The target is the Anaphase-promoting complex subunit 4 WD40 domain-containing protein from an unclassified Acaryochloris.

Target sequence, possibly a single domain: MDYILSLATADQKRTRLATANNRGQIQLWNLQPCLSSTARCELLDQWTADSEGVRAVALSADGCYLASGGESGKTMVWPLNPRGDRSSQFTQGQVLDQSSRSINTVDILRVRDEILVARGGDDTQVSLYRTSALSSTCP

Starting minibinder sequence: SEKMKELEKKMAKLTEKFFEKLREIVEENPDMSVDEIFDLIQKLPEEVQKEIKEALKEMEEEQKKEQ

In silico complex, binder last:
């Protein structure tokens, strides 16, 4: 069975859950049905974000952006729709950096129309990246 | 090894402290432009990096003492 390596919630959308596993998959969930009743949780999206494992994920507070850190050394950002699935225009994500070693921690902040992503990894480096908030569909 | 796991834990704590400081600066400065905020926070990775280097040196010195 696959192992979950990281979980993340959005501070302003606490029933939104991102999971990352050892096979490089990210899953996005709506927990509302399963928290409020015996219904199953809703899977909103699933994709392969890394050729190896994804060790870390983070959601911006508004739930509109996800950052991921992969064992392949990629630090990536993924724009999301308001529903919580990937933006159709950016389904491939954006690579912010490529390290030779695993990325083990990430965090993401939306500051106005920009995104700040921080990461740490096995290369013993802590880095900060800046990119534009590209999706206007997620307020 | 046990020492490598200890380093990983310390690095994780330093990284979390760095993330908390970033959030603090962004939240405490609503009137600053994005460029001004980024200029302030750009130096934080270097401070955390120094603490990581010190932790690595401490672990190397402890390994030498075991000889």
């Amino acid at each position: 069975m696959d192992y979950i390596l990281s979980l993340a919630t959005a501070d302003q959308k606490r029933t939104r859950l991102a999971t990352a596993n050892n096979r490089g998959q990210i899953q996005l969930w709506n927990l509302q049905p399963c928290l409020s009743s015996t219904a199953r949780c809703e899977l909103l999206d699933q994709w392969t974000a890394d050729s190896e494992g994804v060790r870390a994920v983070a959601l911006s507070a508004d739930g509109c952006y996800l950052a991921s850190g992969g064992e392949s050394g990629k630090t990536m950002v993924w724009p999301l729709n308001p529903r919580g699935d990937r933006s159709s225009q950016f389904t491939q994500g954006q690579v912010l950096d490529q390290s030779s070693r695993s990325i083990n921690t990430v965090d993401i902040l939306r500051v106005r129309d920009e995104i700040l992503v921080a990461r740490g990894g096995d290369d013993t480096q802590v880095s900060l990246y800046r990119t534009s908030a590209l999706s206007s569909t997620c307020p | 090894s046990e020492k490598m796991k200890e380093l990983e834990k310390k690095m994780a704590k330093l990284t979390e402290k760095f993330f908390e400081k970033l959030r603090e600066i962004v939240e405490e400065n609503p009137d600053m432009s994005v460029d001004e905020i980024f200029d302030l926070i750009q130096k934080l990775p270097e401070e955390v990096q120094k603490e990581i280097k010190e932790a690595l040196k401490e672990m190397e010195e402890e390994q030498k003492k075991e000889q």

All structures and outcomes here are computed predictions, not measurements, and real binding may differ.

Swapping in Met32Glu/Ile37Val/Ile41Thr is predicted to leave the minibinder a weaker binder. In the starting design, the parent sequence at this stage, loop residue Met32 makes a backbone hydrogen bond to target Arg112. In helix 2, Ile37 grazes target Val111 and Arg112, and Ile41 rests against target Leu128. The candidate cannot be placed reliably on the target, so loss of nonpolar packing is only a possible cause.

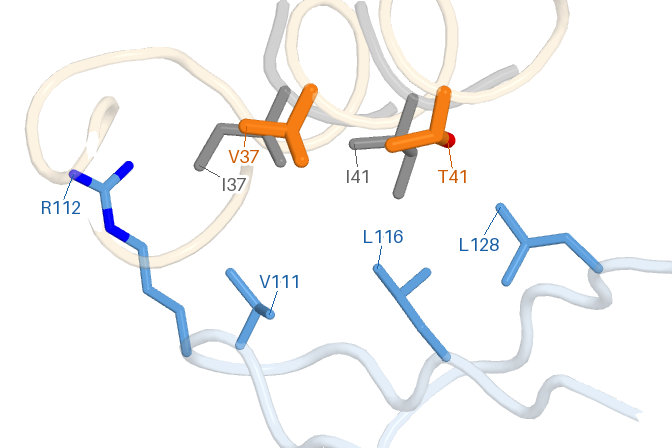
Ile41Thr and Ile37Val, with old side chains in gray, new ones in orange, and target Val111, Arg112, Leu116 and Leu128 in blue. In every panel, a dashed line is a polar contact in that particular model; the text follows the consensus of the predictions, so the two can differ.

In the Phe19Asn/Val26Glu/Val34Leu variant, predicted binding is weaker than in the parent sequence. Beforehand, binder Phe19 in helix 1 lies against target Val106, Asp107 and Ala118, and both valines touch target Val111. The new arrangement is uncertain. Polar side chains at 19 and 26 may suit this largely nonpolar surface poorly, but no swap is isolated.

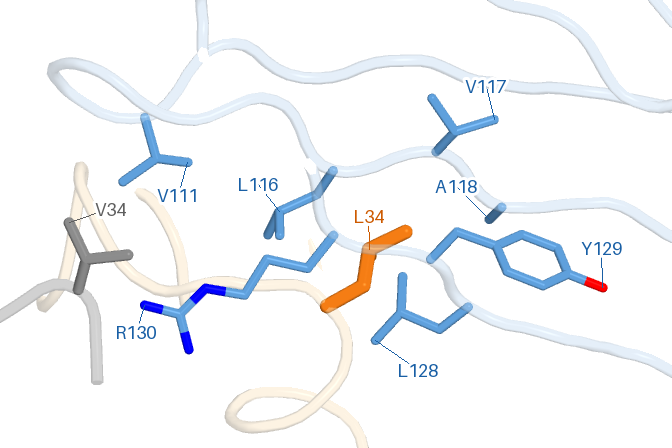
Val34Leu overlaid on the parent pose, with target Val111, Leu116, Leu128 and Arg130.

Arg23Asn/Asp35His is a predicted loss for binding. Binder Arg23 and Asp35, one on each helix, originally form salt bridges with target Asp107 and Arg130, respectively. The replacements give up both complementary charges, a plausible cause, although no dependable complex is available to show it.

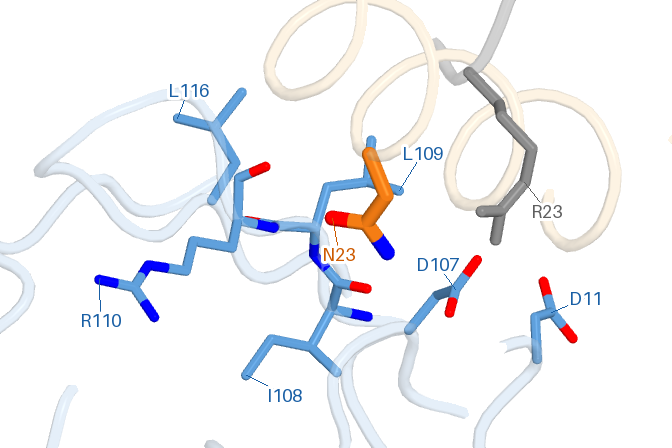
Arg23Asn overlaid on the parent pose, with target Asp107, Ile108 and Leu109.

Introducing Met11Ser/Phe19Tyr/Asp31Glu is expected to weaken binding. The candidate shortens binder Met11, which contacts target Thr124, adds a hydroxyl to the ring lying on target Ala118, and lengthens a loop residue that skims target Arg112. Its position on the target is unresolved, and the three effects cannot be separated.

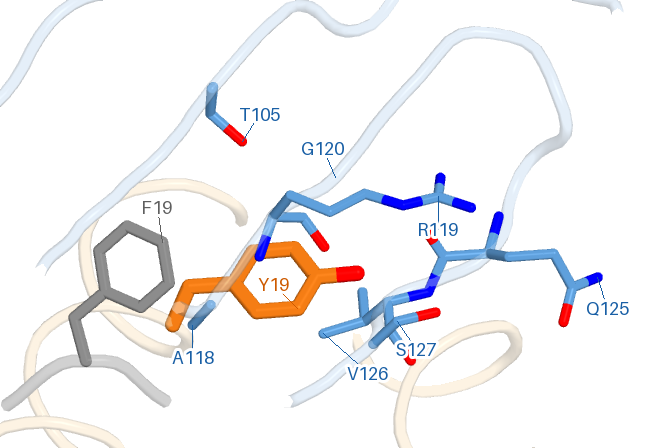
Phe19Tyr overlaid on the parent pose, with target Thr105, Ala118 and Val126.

With Asn29Asp, modelled binding is weaker than in the parent sequence. Binder Asn29 sits in the loop, in marginal contact with target Arg112. An acid might seem a good partner for that arginine, but the candidate has no trustworthy placement, and the contacts do not explain the result.

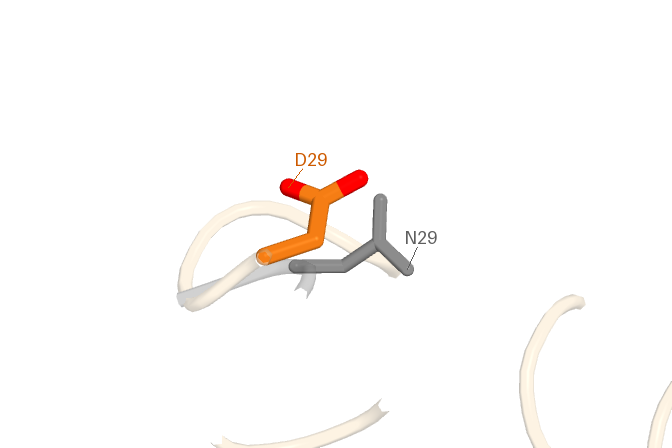
Asn29Asp, with no target residue near enough to be drawn.

Pro45Leu is a large predicted gain for binding. Binder Pro45, within helix 2, only brushes target Val126 and Leu128, whereas leucine packs against Val126 and Ser127. Elsewhere, binder Thr15 reaches target Val126 and Phe19 adds target Thr105 and Arg119. Binder Glu8 no longer lies near the like-charged target Asp122, though Phe18 and Val48 lose some packing. Leucine probably both covers the target strand better and regularizes the helix. This candidate becomes the parent sequence.

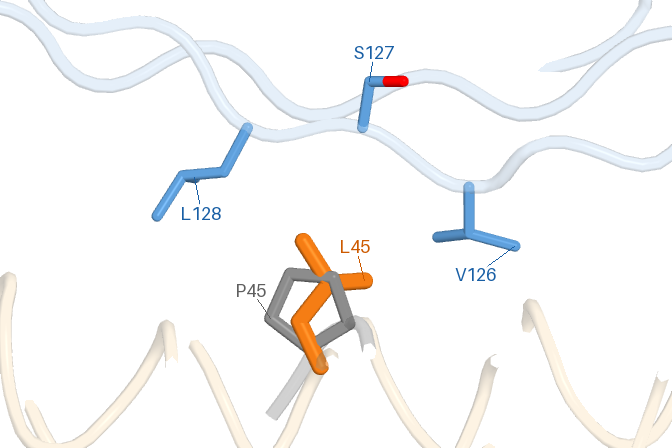
Pro45Leu with target Val126, Ser127 and Leu128.

Swapping in Phe19Met is predicted to leave an about equally good binder. Methionine touches the same target residues as the ring, namely Thr105, Val106, Asp107, Ala118 and Arg119, suggesting that aromaticity is unnecessary here. The swap is not kept.

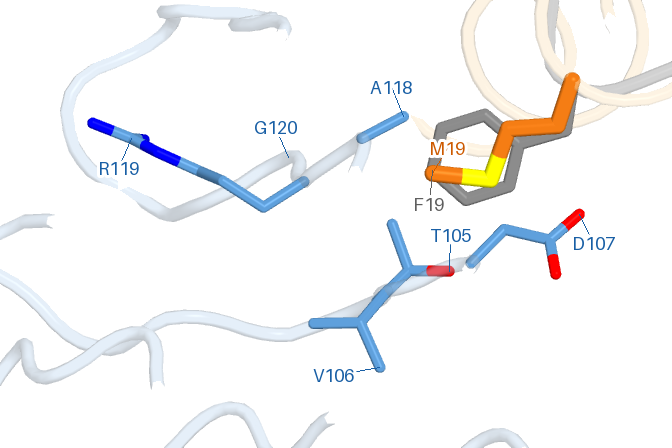
Phe19Met with target Thr105, Val106, Asp107, Ala118 and Arg119.

In the Asp31Phe/Leu56Phe variant, computed binding is weaker than in the parent sequence. Binder position 31 still only grazes target Arg112, while position 56 in helix 2 loses its contact with target Thr124. The added rings apparently supply bulk without useful packing, and neither is retained.

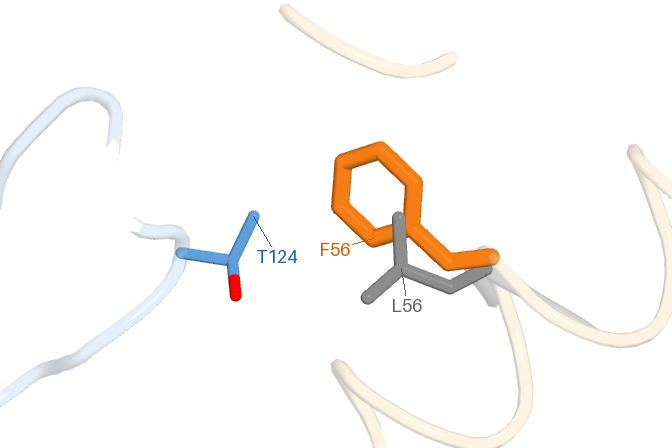
Leu56Phe with target Thr124.

Leu7Phe/Thr15Val is a modelled gain for binding. In helix 1, Leu7 has no consistent target contact, but Phe7 settles against target Thr124, which binder Leu56 now leaves. Val15 touches target Thr105 and Val126 only lightly, where Thr15 packed against Val126. The new ring contact may account for the gain, but neither swap is tested alone. Both are carried forward.

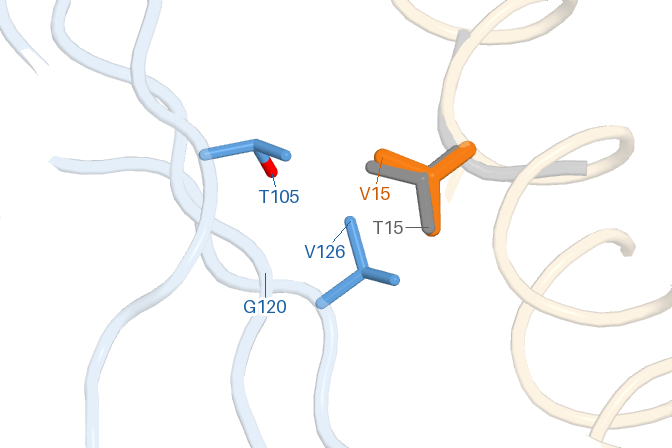
Thr15Val with target Thr105, Gly120 and Val126.

Introducing Phe19Leu is expected to leave binding about the same. Of the target patch covered by phenylalanine, leucine retains only Asp107, while binder Asn29 gains a backbone hydrogen bond to target Arg112. Position 19 seems to tolerate different nonpolar shapes. The parent sequence is unchanged.

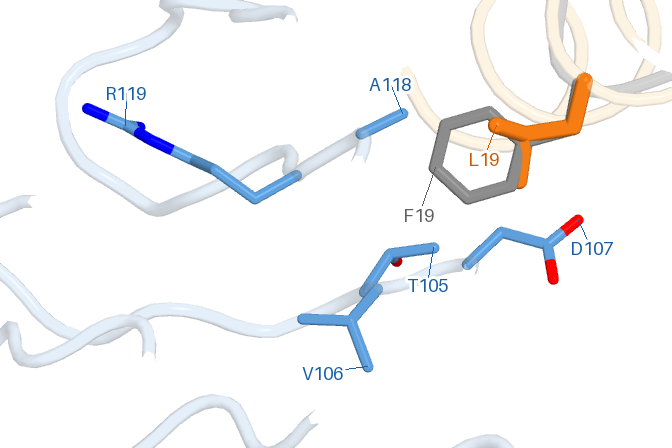
Phe19Leu with target Thr105, Asp107 and Ala118.

In the Phe19Met/Val34Asn/Glu46Lys variant, predicted binding is far weaker than in the parent sequence. Binder Met19 contacts target Asp107, Ile108 and Ala118, and position 46 has no lasting contact before or after. Near the start of helix 2, Val34 packs against target Arg112 and Glu114, whereas Asn34 hydrogen-bonds to these and Asp113. Binder Phe18 and Val26 also lose packing. This candidate alone cannot assign the loss to one swap.

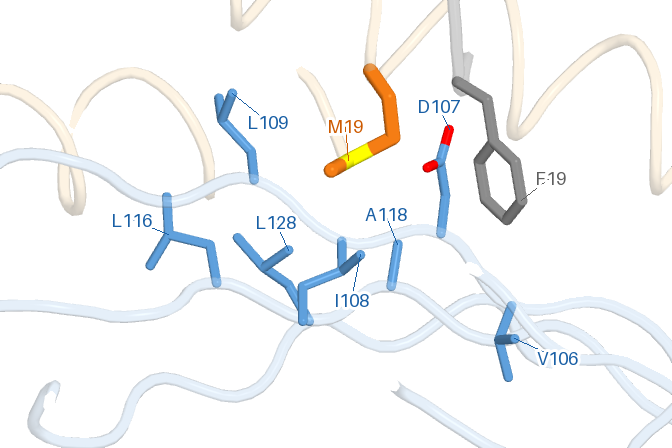
Phe19Met with target Asp107, Ile108 and Ala118.

Val34Asn alone is a large predicted loss for binding. The asparagine hydrogen-bonds to target Arg112 and Asp113 and still touches Glu114, but valine's packing against Arg112 is gone. These bonds may not repay the cost of removing water from an amide. The swap could by itself account for the preceding result, and it is discarded.

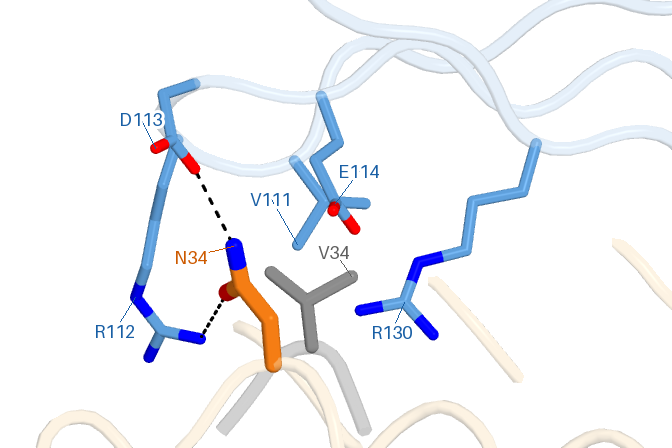
Val34Asn with target Val111, Arg112, Asp113 and Glu114.

Swapping in Glu8Arg/Phe19Met/Phe38Tyr is predicted to give a stronger binder. Binder Glu8 has no stable contact, whereas Arg8 forms a salt bridge with target Asp122 and lies against Asn104, despite the nearby positive charge of target Arg55. In helix 2, Tyr38 keeps the ring's packing against target Leu128 and Arg130 and adds a hydrogen bond to the Leu128 backbone. Met19 covers target Asp107, Ile108 and Ala118, and binder Met11 gains target Gly120 and Gly121. Since Phe19Met alone was neutral in an earlier parent, the new polar contacts are plausible contributors, though neither is isolated. All three swaps enter the parent sequence.

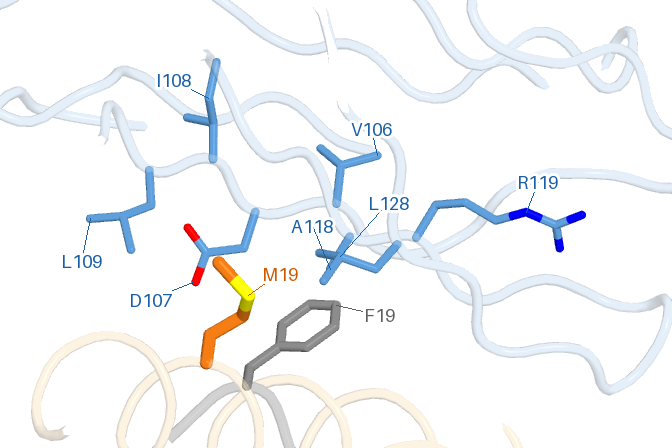
Phe19Met with target Asp107, Ile108, Ala118 and Arg119.

With Val34Asn in this background, modelled binding is far weaker than in the parent sequence. Binder Val34 here sits against target Val111 and Glu114. Asparagine gives up Val111 and hydrogen-bonds to target Arg112, Asp113 and Glu114. Meanwhile, binder Arg23 loses its salt bridge to target Asp107 and its hydrogen bond to the Ile108 backbone, suggesting that the local bonds come at the expense of the wider fit.

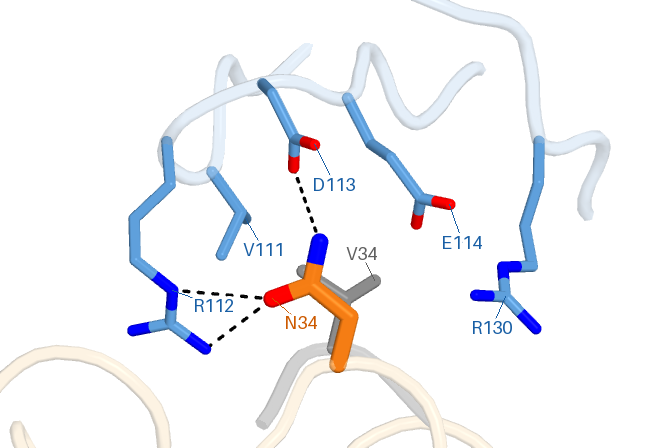
Val34Asn with target Val111 through Glu114 and Arg130.

Ile52Phe is a computed loss for binding. In helix 2, Ile52 spans target Thr124 and Val126, but phenylalanine keeps only Thr124. Binder Leu22 also parts from target Leu128, and contacts gained elsewhere appear not to compensate. The smaller, branched side chain probably fits better, and it stays.

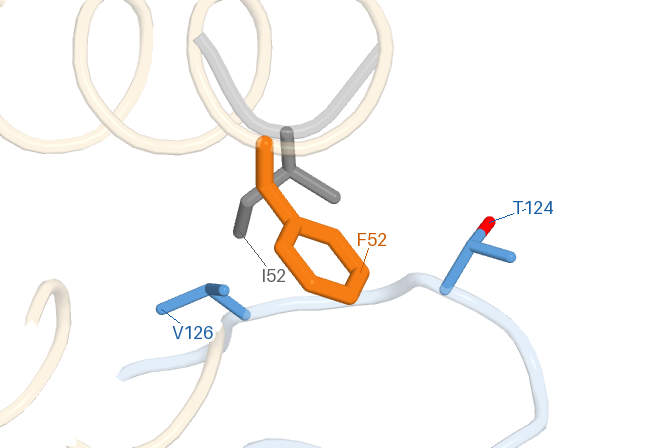
Ile52Phe with target Thr124 and Val126.

Introducing Val26Ala/Val34Asn is expected to leave a much weaker binder. Binder Ala26 still reaches target Val111, while Asn34 trades that contact for hydrogen bonds to target Arg112 and Asp113. Binder Arg23 again loses its polar contacts, and Tyr38 its bond to the target backbone. The result resembles Val34Asn alone, leaving the effect of alanine unclear.

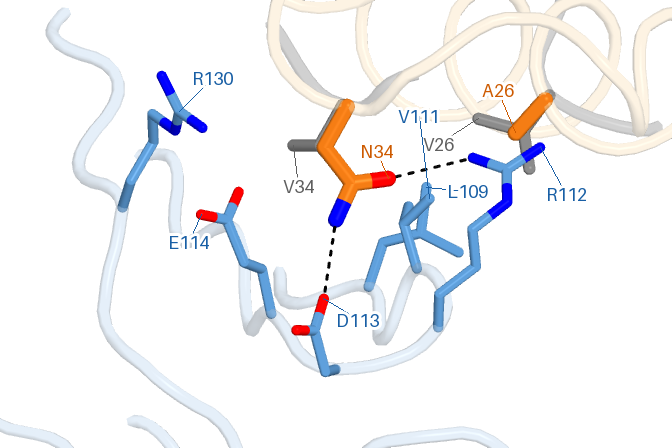
Val34Asn and Val26Ala with target Leu109, Val111, Arg112 and Asp113.

In the Met11Leu/Met32Lys/Val34Asn variant, predicted binding is far weaker than in the parent sequence. Binder Leu11 keeps target Gly120 and Gly121 but loses Thr124, and Lys32 preserves the backbone hydrogen bond to target Arg112. Asn34 again bonds to target residues 112 to 114, as binder Leu22 loses its packing and Tyr38 its hydrogen bond with target Leu128. Val34Asn is the likeliest cause, given its effect alone.

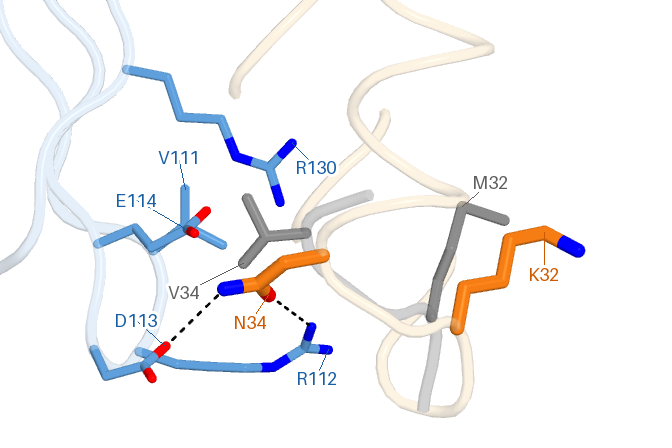
Val34Asn and Met32Lys with target Val111, Arg112, Asp113 and Glu114.

The best design overall carries Leu7Phe/Glu8Arg/Thr15Val/Phe19Met/Phe38Tyr/Pro45Leu. Its interface is modelled with confidence, and it is predicted to bind far better than the starting design.

Final sequence: SEKMKEFRKKMAKLVEKFMEKLREIVEENPDMSVDEIYDLIQKLLEEVQKEIKEALKEMEEEQKKEQ

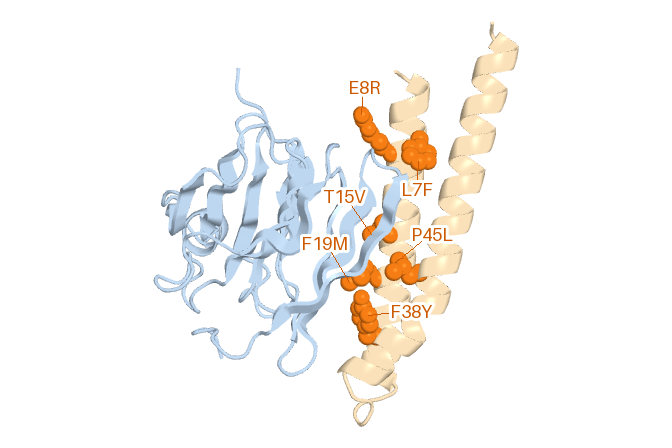
The final complex, with the target in pale blue, the binder in pale orange, and side chains that differ from the start as orange spheres.

The predictions favor a binder that lays nonpolar side chains across the target's strands. Leucine at binder position 45, against target Val126, is the best-supported choice, with Val48 and Ile52 on the same patch. Binder Phe7 and Met11 cover target Thr124, Phe18 and Leu22 cover target Leu128, and Val26 and Val34 cover target Val111. Position 19 accepts phenylalanine, methionine or leucine.

Around this core, the favored design pairs binder Arg8, Arg23 and Asp35 with target Asp122, Asp107 and Arg130, respectively. Binder Tyr38 hydrogen-bonds to the target Leu128 backbone, and the binder loop makes backbone hydrogen bonds to target Arg112. Support for these polar side chains comes from combined swaps. The predictions disfavor proline at 45, aspartate at 29, phenylalanine at 52, and removal of the charges at 23 and 35 together. They weigh most consistently against asparagine at 34, where a small nonpolar side chain does far better despite making fewer hydrogen bonds.